# Mutating a minibinder against the organic hydroperoxide resistance regulator

An arginine projects from a helix of the target, the bacterial organic hydroperoxide resistance transcriptional regulator, offering a binder both a charged tip to pair with and a long aliphatic stem to lie against. Leucines, tyrosines and lysines surround it. The binder is a three-helix miniprotein of 63 residues.

Target sequence: MKTDERFIFLIGQARSRLFARLDQSLIDAAGITAAQARALYYLLTNDGCPTGDLSRALALDKSAATGLIDRLEDKGLVARRAVSSDRSSIGVFLTESGRNAARICLGVTKKLNDTLKEGLSREEIDVFSRVLKKIIRRVSI

Starting binder sequence: SMSLESLEELLSTLKALYDDPEMGMIAYFLFGGEPTEEAVEKMKAVLAEMMEDVKKEIEEARQ

Predicted structure:
Amino acid sequence: MKTDERFIFLIGQARSRLFARLDQSLIDAAGITAAQARALYYLLTNDGCPTGDLSRALALDKSAATGLIDRLEDKGLVARRAVSSDRSSIGVFLTESGRNAARICLGVTKKLNDTLKEGLSREEIDVFSRVLKKIIRRVSI
Amino acid sequence: SMSLESLEELLSTLKALYDDPEMGMIAYFLFGGEPTEEAVEKMKAVLAEMMEDVKKEIEEARQ
């Protein structure tokens, strides 16, 4: 074995640099961070969810999730409202602006992902995807 | 408001996401859970709705 193939190091460095570039691209296009975009993505299929659900989905503690939701609400991208006739039940809802920001961010994310594939063969892409999926399954136990 | 060119690019990108053979991984990333068939179908429904909205915006921009 002549090559150092430390997956943990390589994946960590790749993730760090990719997410830095993703943050920059999302801020430029929609004025929000990748973490904020993930909250909007979750709400696309979970609109009106309780704050606790969003906290768990983002792997944030309650304080951090509340702060993130506050910032999104300040930007007019989400709103906290009563759910149904039980006014004590508060849900987090996408606004029209939040939905528009989410679709822009999906586009930016797809475009960045396509850029990563430039110069790679179909075989290289397929092998890399299969290896990453195996790693994800192996460590999710 | 987005330009006609930007809207057309966005529509093309949303369509590519909808047709992506790796949609299960996209759903896993966005939902933070198992890439179930149900999760994929929910995301495809969202993408289809977004594409219809963008098509309407393109029509309005062309008038």

The arginine is target R103, and at the outset it meets binder L10, M50, V54 and E57. All structures and binding effects described here are computed, not measured. Each candidate is made from, and compared with, the best design so far, called the reference.

## E9Q, L14F and L47E

When E9Q, L14F and L47E are applied, binding is predicted to weaken. In the reference, binder E9 on helix 1 forms a salt bridge with target K111, while binder L14 and L47 graze target R103 and L106, respectively. The candidate cannot be placed reliably, so its contacts are unknown. Neutralizing the glutamate, enlarging one leucine or charging the other could each contribute.

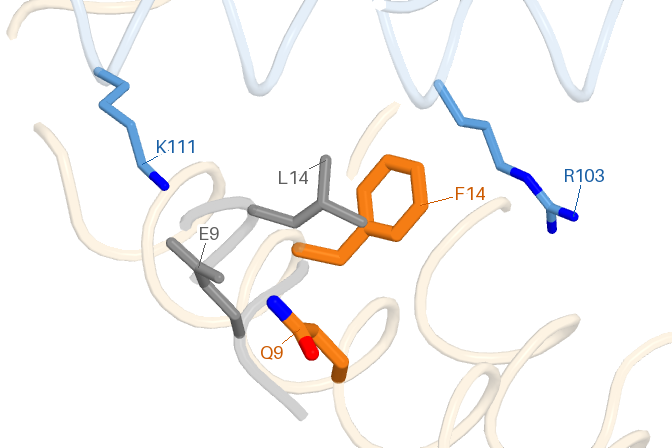
L14F and E9Q near target R103 and K111, with old side chains in gray, new ones in orange and target residues in blue. Here and below, any dashes link polar atoms that lie close in one sampled model; some don't hold up in repeat predictions, and the text doesn't count them.

## E22R, M43S and E57L

E22R, M43S and E57L in the binder greatly weaken predicted binding. Binder E22 and E57 pair with target K133 and R103 in the reference, and binder M43 brushes target T45. No dependable pose emerges, but removing acids and adding an arginine plausibly suits this basic surface poorly.

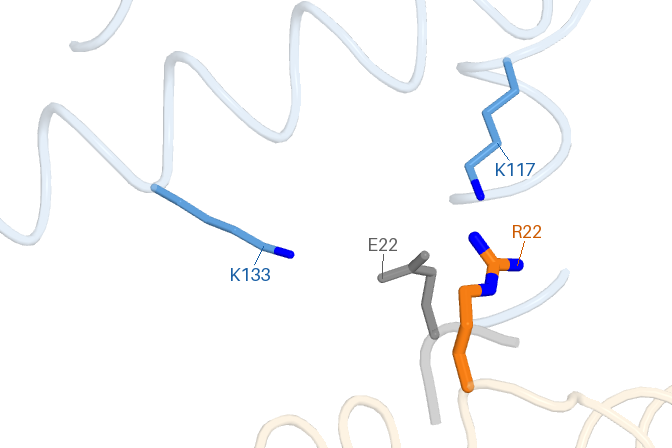
E22R with target K117 and K133.

## E9D, L17M and F29M

E9D, L17M and F29M leave the modelled binder about as sticky as before. Binder D9 preserves the salt bridge to target K111, and binder M17 rests on target L106 and K110 as leucine does. Binder position 29 lets go of target F19, which suggests that this aromatic contact is dispensable. The mutations are not adopted.

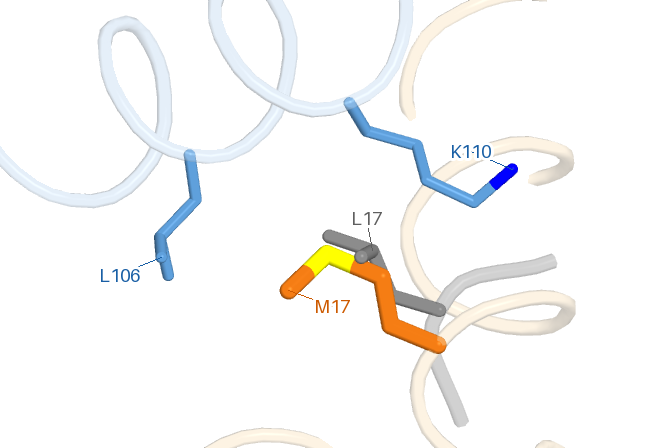
L17M with target L106 and K110.

## F29K and M50F

By prediction, F29K and M50F probably do little to affinity. Binder position 29, on helix 2, again loses target F19. On helix 3, F50 keeps the methionine's contacts with target L44, R103 and L106 and also reaches R99. The effects may both be small or may cancel, and the reference stands.

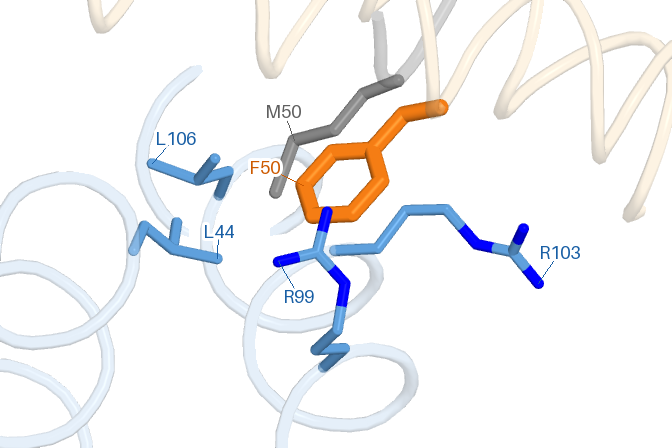
M50F among target L44, R99, R103 and L106.

## L17I and E49R

With L17I and E49R, computed binding stays essentially unchanged, and neither is kept. Binder I17 still lies against target L106 and K110. Binder R49 replaces a salt bridge to target R99 with a close approach of like charges. The apparent tolerance of this reversal suggests that the original pair contributes little.

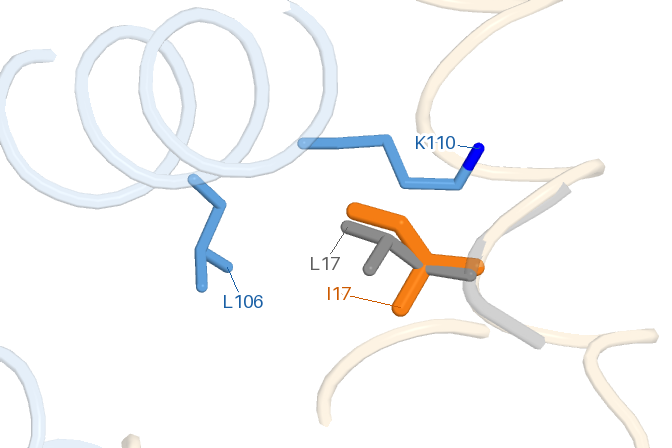
L17I with target L106 and K110.

## S6T and E9K

S6T and E9K weaken the binder's predicted hold on the target. Binder S6 has no stable partner in the reference, whereas E9 pairs with target K111. The new pose is uncertain, although repulsion between lysines is a reasonable explanation, consistent with the earlier tolerance of aspartate here.

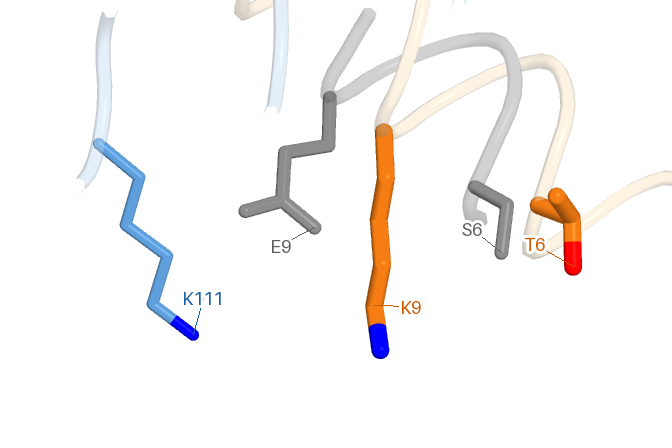
E9K and S6T with target K111.

## M25F and E49F

M25F and E49F render the binder less sticky in the model. In the reference, binder M25 leans on target K133 and binder E49 pairs with target R99. Rigid rings may fit these places less well than flexible chains, but without a trustworthy pose the loss cannot be traced to either.

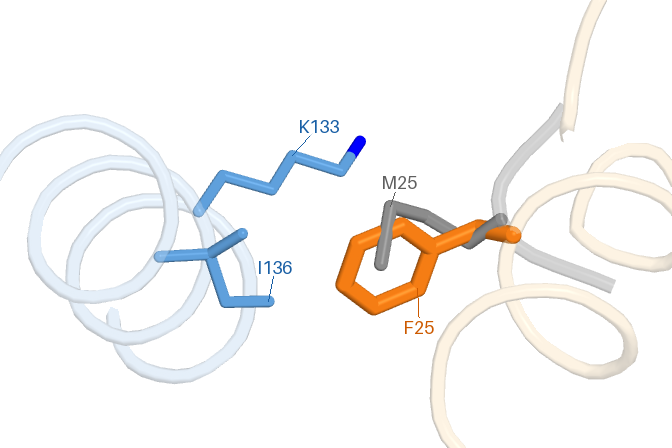
M25F with target K133 and I136.

## E9N and K42I

Per the model, E9N and K42I probably lower affinity. Asparagine removes the charge that pairs with target K111, and isoleucine puts a branched side chain where binder K42, on helix 3, meets target T45. The new contacts are unresolved, though the result again fits a preference for an acid at position 9.

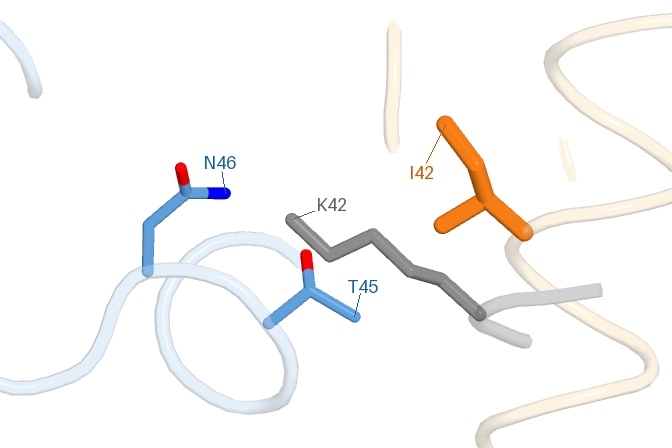
K42I with target T45 and N46.

## E9R, K42G and E57D

When E9R, K42G and E57D are introduced, binding is expected to weaken sharply. They reverse the charge facing target K111, delete the side chain against target T45 and shorten the acid paired with target R103. Glycine may also destabilize helix 3. No reliable pose distinguishes these possibilities, and the starting design remains the reference.

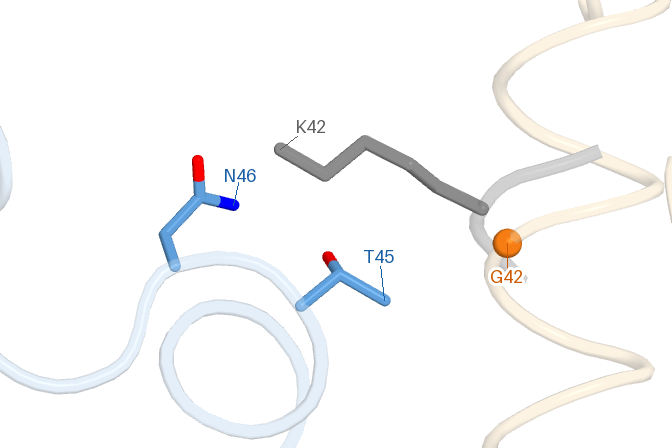
K42G with target T45 and N46.

## L10A, M25A and Y28I

L10A, M25A and Y28I strengthen predicted binding, and the candidate becomes the reference. Binder A10 only skims target R103, which the leucine lay against, and helix 2 positions 25 and 28 release target K133 and I136. Elsewhere, binder L14 settles against target R103 and binder F29 against target T109, while binder T13 leaves target G107 and binder E57 loses its bridge to R103.

Smaller side chains may allow the helices to seat differently, although no single mutation can be credited.

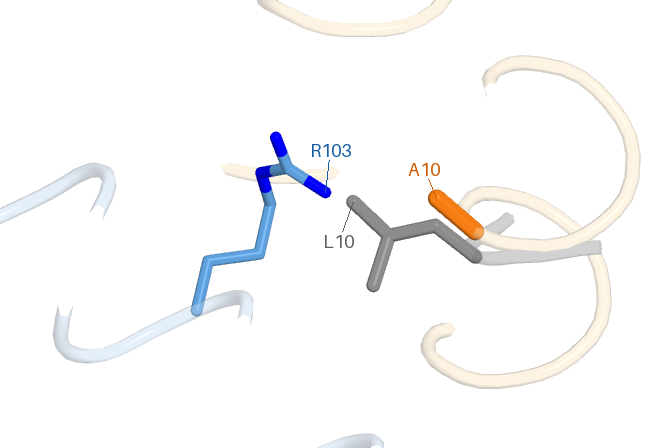
L10A with target R103.

## F31M and K42A

F31M and K42A make the modelled binder far stickier, and both are carried into the new reference. Binder M31, on helix 2, keeps the phenylalanine's contacts with target Y41 and Y42 and adds a backbone hydrogen bond to target R38. Binder A42 retains only a glancing contact with target T45.

The pose shifts. Binder A10 and T13 close onto target R103, and binder D20 forms a salt bridge with target K110. In exchange, binder F29 leaves target T109 and binder M50 leaves target R103 and L106. A flexible methionine beside the tyrosines and a small alanine beside T45 may together permit this seating, but their contributions are not separated.

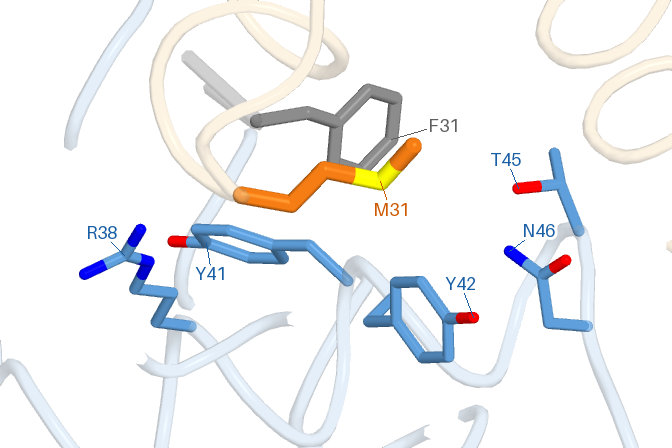
F31M among target R38, Y41, Y42, T45 and N46.

## L17M, M23E and M50F

L17M, M23E and M50F are predicted to lower affinity greatly. In the reference, binder M23 on helix 2 covers target L106, T109 and K110. Glutamate abandons L106 and T109 and bridges to target K110 and K117, but also approaches the acidic target D114. Binder M17 keeps the leucine's partners, and binder F50 extends from target R99 to L44 and R103.

The binder moves, taking its A10 and T13 off R103. The new salt bridges apparently do not repay the lost packing.

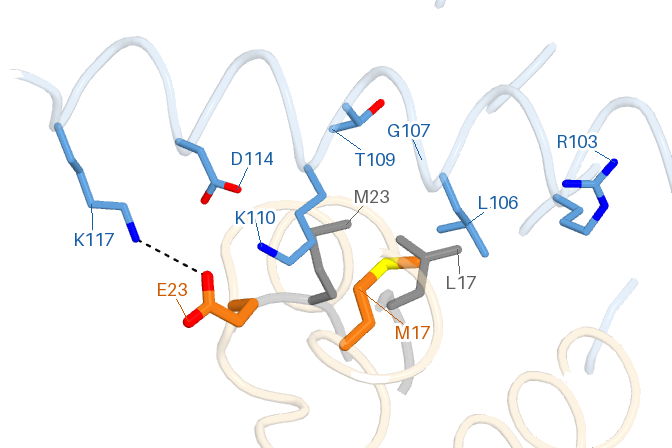
M23E and L17M with target L106, T109, K110, D114 and K117.

## G33V and M50F

With G33V and M50F, modelled binding weakens markedly. Binder V33, in a loop, just reaches target Y42, while binder F50 again adds target L44 and R103. The pose changes, and binder A10 and T13 lose R103 as binder D20 loses its bridge to target K110. The ring, tolerated in the starting arrangement, may now compete with helix 1 for the arginine. Valine could also strain a loop suited to glycine.

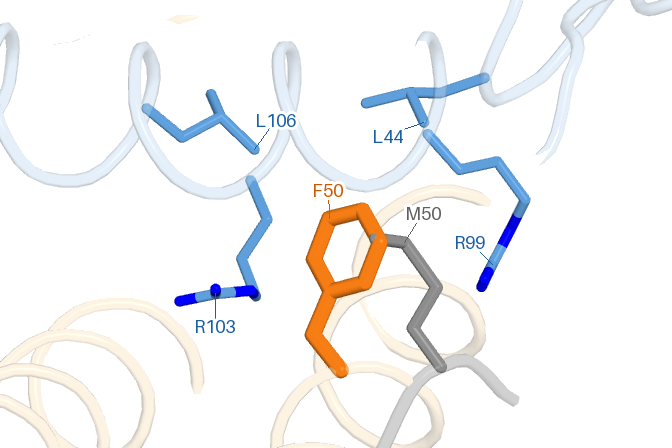
M50F with target L44, R99, R103 and L106.

## L17M, M23E and G33V

L17M, M23E and G33V severely weaken predicted binding. Binder E23 trades the methionine's packing for a salt bridge to target K117, close to the like charge of target D114. Binder M17 stays on target L106 and K110, and binder V33 finds no lasting partner. In the shifted pose, binder A10 and T13 leave target R103, so this displacement does not require M50F.

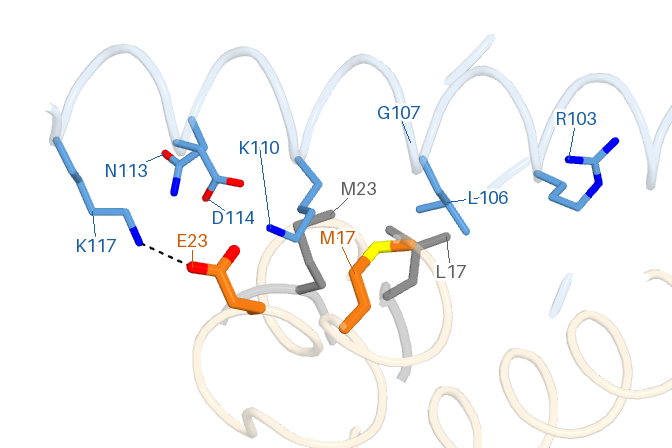
M23E and L17M with target L106, K110, N113, D114 and K117.

## M2I, L14E and F29V

M2I, L14E and F29V render the binder much less sticky by computation. Near the amino terminus, binder I2 comes to rest on target G107. Binder position 14 moves from target R103 to L106, and position 29 swaps a faint contact with target F19 for one with R38. Binder A10 and T13 also lose R103. A carboxylate against nonpolar L106 is a plausible cost, though it is not tested alone.

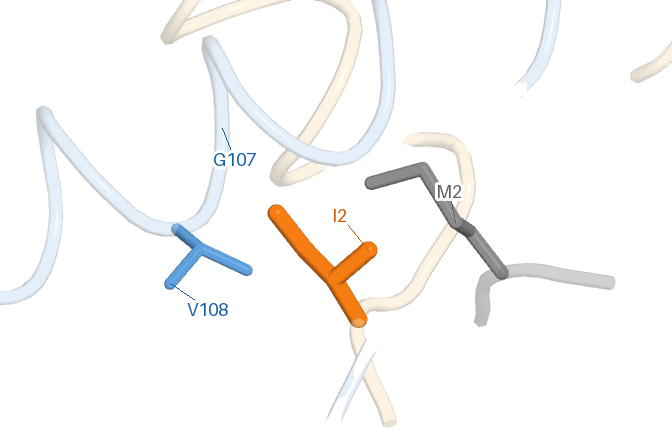
M2I with target G107 and V108, the old binder laid onto the new pose.

## M43I and E57R

Per the model, M43I and E57R probably reduce affinity by a wide margin. Binder M43 spans target L44 and T45, whereas isoleucine reaches only T45, and binder A27 loses target L106. Binder R57 turns a like-charge approach to target E96 into a salt bridge. That seemingly favorable pairing may be outweighed by the lost nonpolar contacts, although these hardly explain the size of the drop.

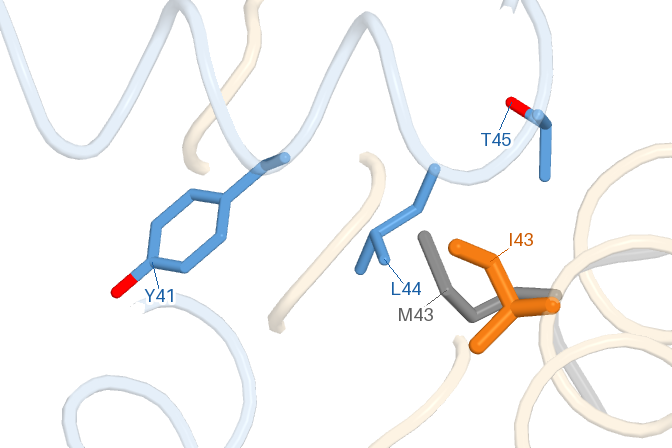
M43I with target Y41, L44 and T45.

## L17M and M50F

When L17M and M50F are combined, binding is expected to weaken greatly. Binder M17 holds target L106 and K110, and binder F50 again spreads to target L44 and R103. Binder E9 and E49 regain their salt bridges, yet binder A10 and T13 leave R103 and binder A16 leaves K110. Each mutation appears in a neutral candidate made from the starting design, so their cost may depend on the newer seating or on their combination.

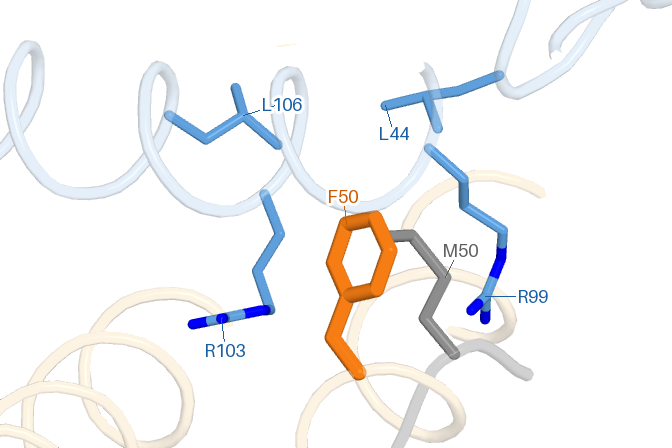
M50F beside target L44, R99, R103 and L106.

## L17M and E34M

L17M and E34M greatly weaken computed binding. Binder M17 adds target G107 to L106 and K110, while loop position 34 has no steady partner before or after. Binder A10 and T13 lose target R103, and binder A27 loses target L106. The longer methionine at 17 may unsettle helix 1 in this arrangement, though an indirect effect of the loop mutation remains possible.

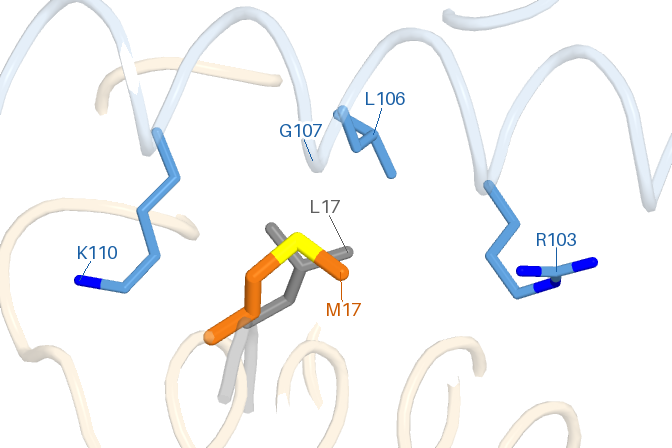
L17M with target R103, L106, G107 and K110.

## T13D, M23E and A42K

T13D, M23E and A42K leave the binder far less sticky in the prediction. Binder position 13 turns from target R103 to K110 and a salt bridge with K111. Binder E23 gives up the methionine's packing to bond with target N113 and K117, again near D114, and the restored binder K42 lies against target T45. The pose shifts, separating binder A10 from R103 and breaking the bridge from binder D20 to K110. Once more, added polar contacts seem a poor substitute for close fit.

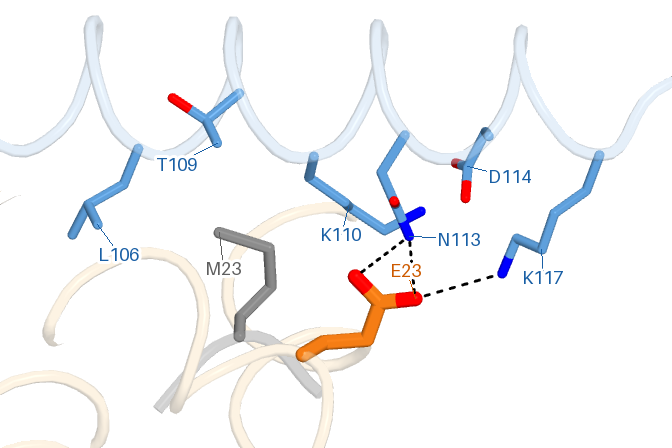
M23E with target L106, T109, K110, N113, D114 and K117.

## L10A, M25A, Y28I, F31M and K42A together

The best design overall carries these five mutations. It is predicted to bind far better than the start, with a confidently modelled interface.

Final binder sequence: SMSLESLEEALSTLKALYDDPEMGAIAIFLMGGEPTEEAVEAMKAVLAEMMEDVKKEIEEARQ

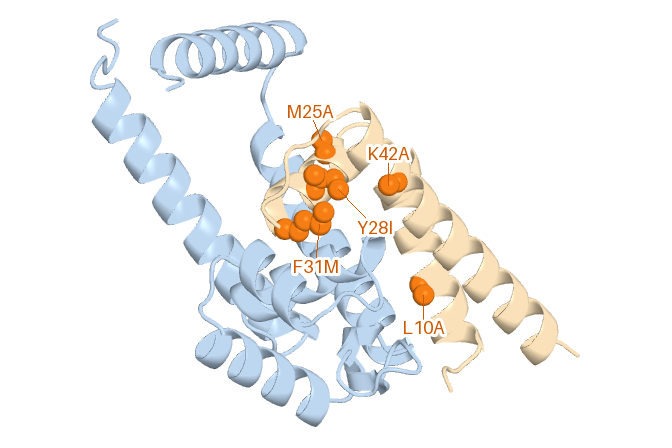
The final complex, with the target in pale blue, the binder in pale orange and side chains that differ from the start as orange spheres.

The predictions favor a binder that lays uncharged side chains along the target's R103, L106, T109 and K110. On binder helix 1, small A10 and T13 join L14 against the arginine, while A16 meets K110 and L17 covers both L106 and K110. On helix 2, nonpolar M23 and A27 extend this patch, L30 contacts target F19, Y41 and T109, and flexible M31 lies on target Y41 and Y42. On helix 3, M43 and V46 cover target L44 and T45 beside a small A42, and M50 rests on target R99. Binder acids D20 and E22 pair with target K110 and K117.

The predictions disfavor candidates that put acids at binder positions 13, 14 or 23 or, in the final arrangement, carry methionine at 17, isoleucine at 43 or phenylalanine at 50. In the starting arrangement they also disfavor losing the acid at position 9. Because the mutations come in groups, these preferences remain inferences. Taken together, they favor preserving the close seating of helices 1 and 2 over adding salt bridges at its expense.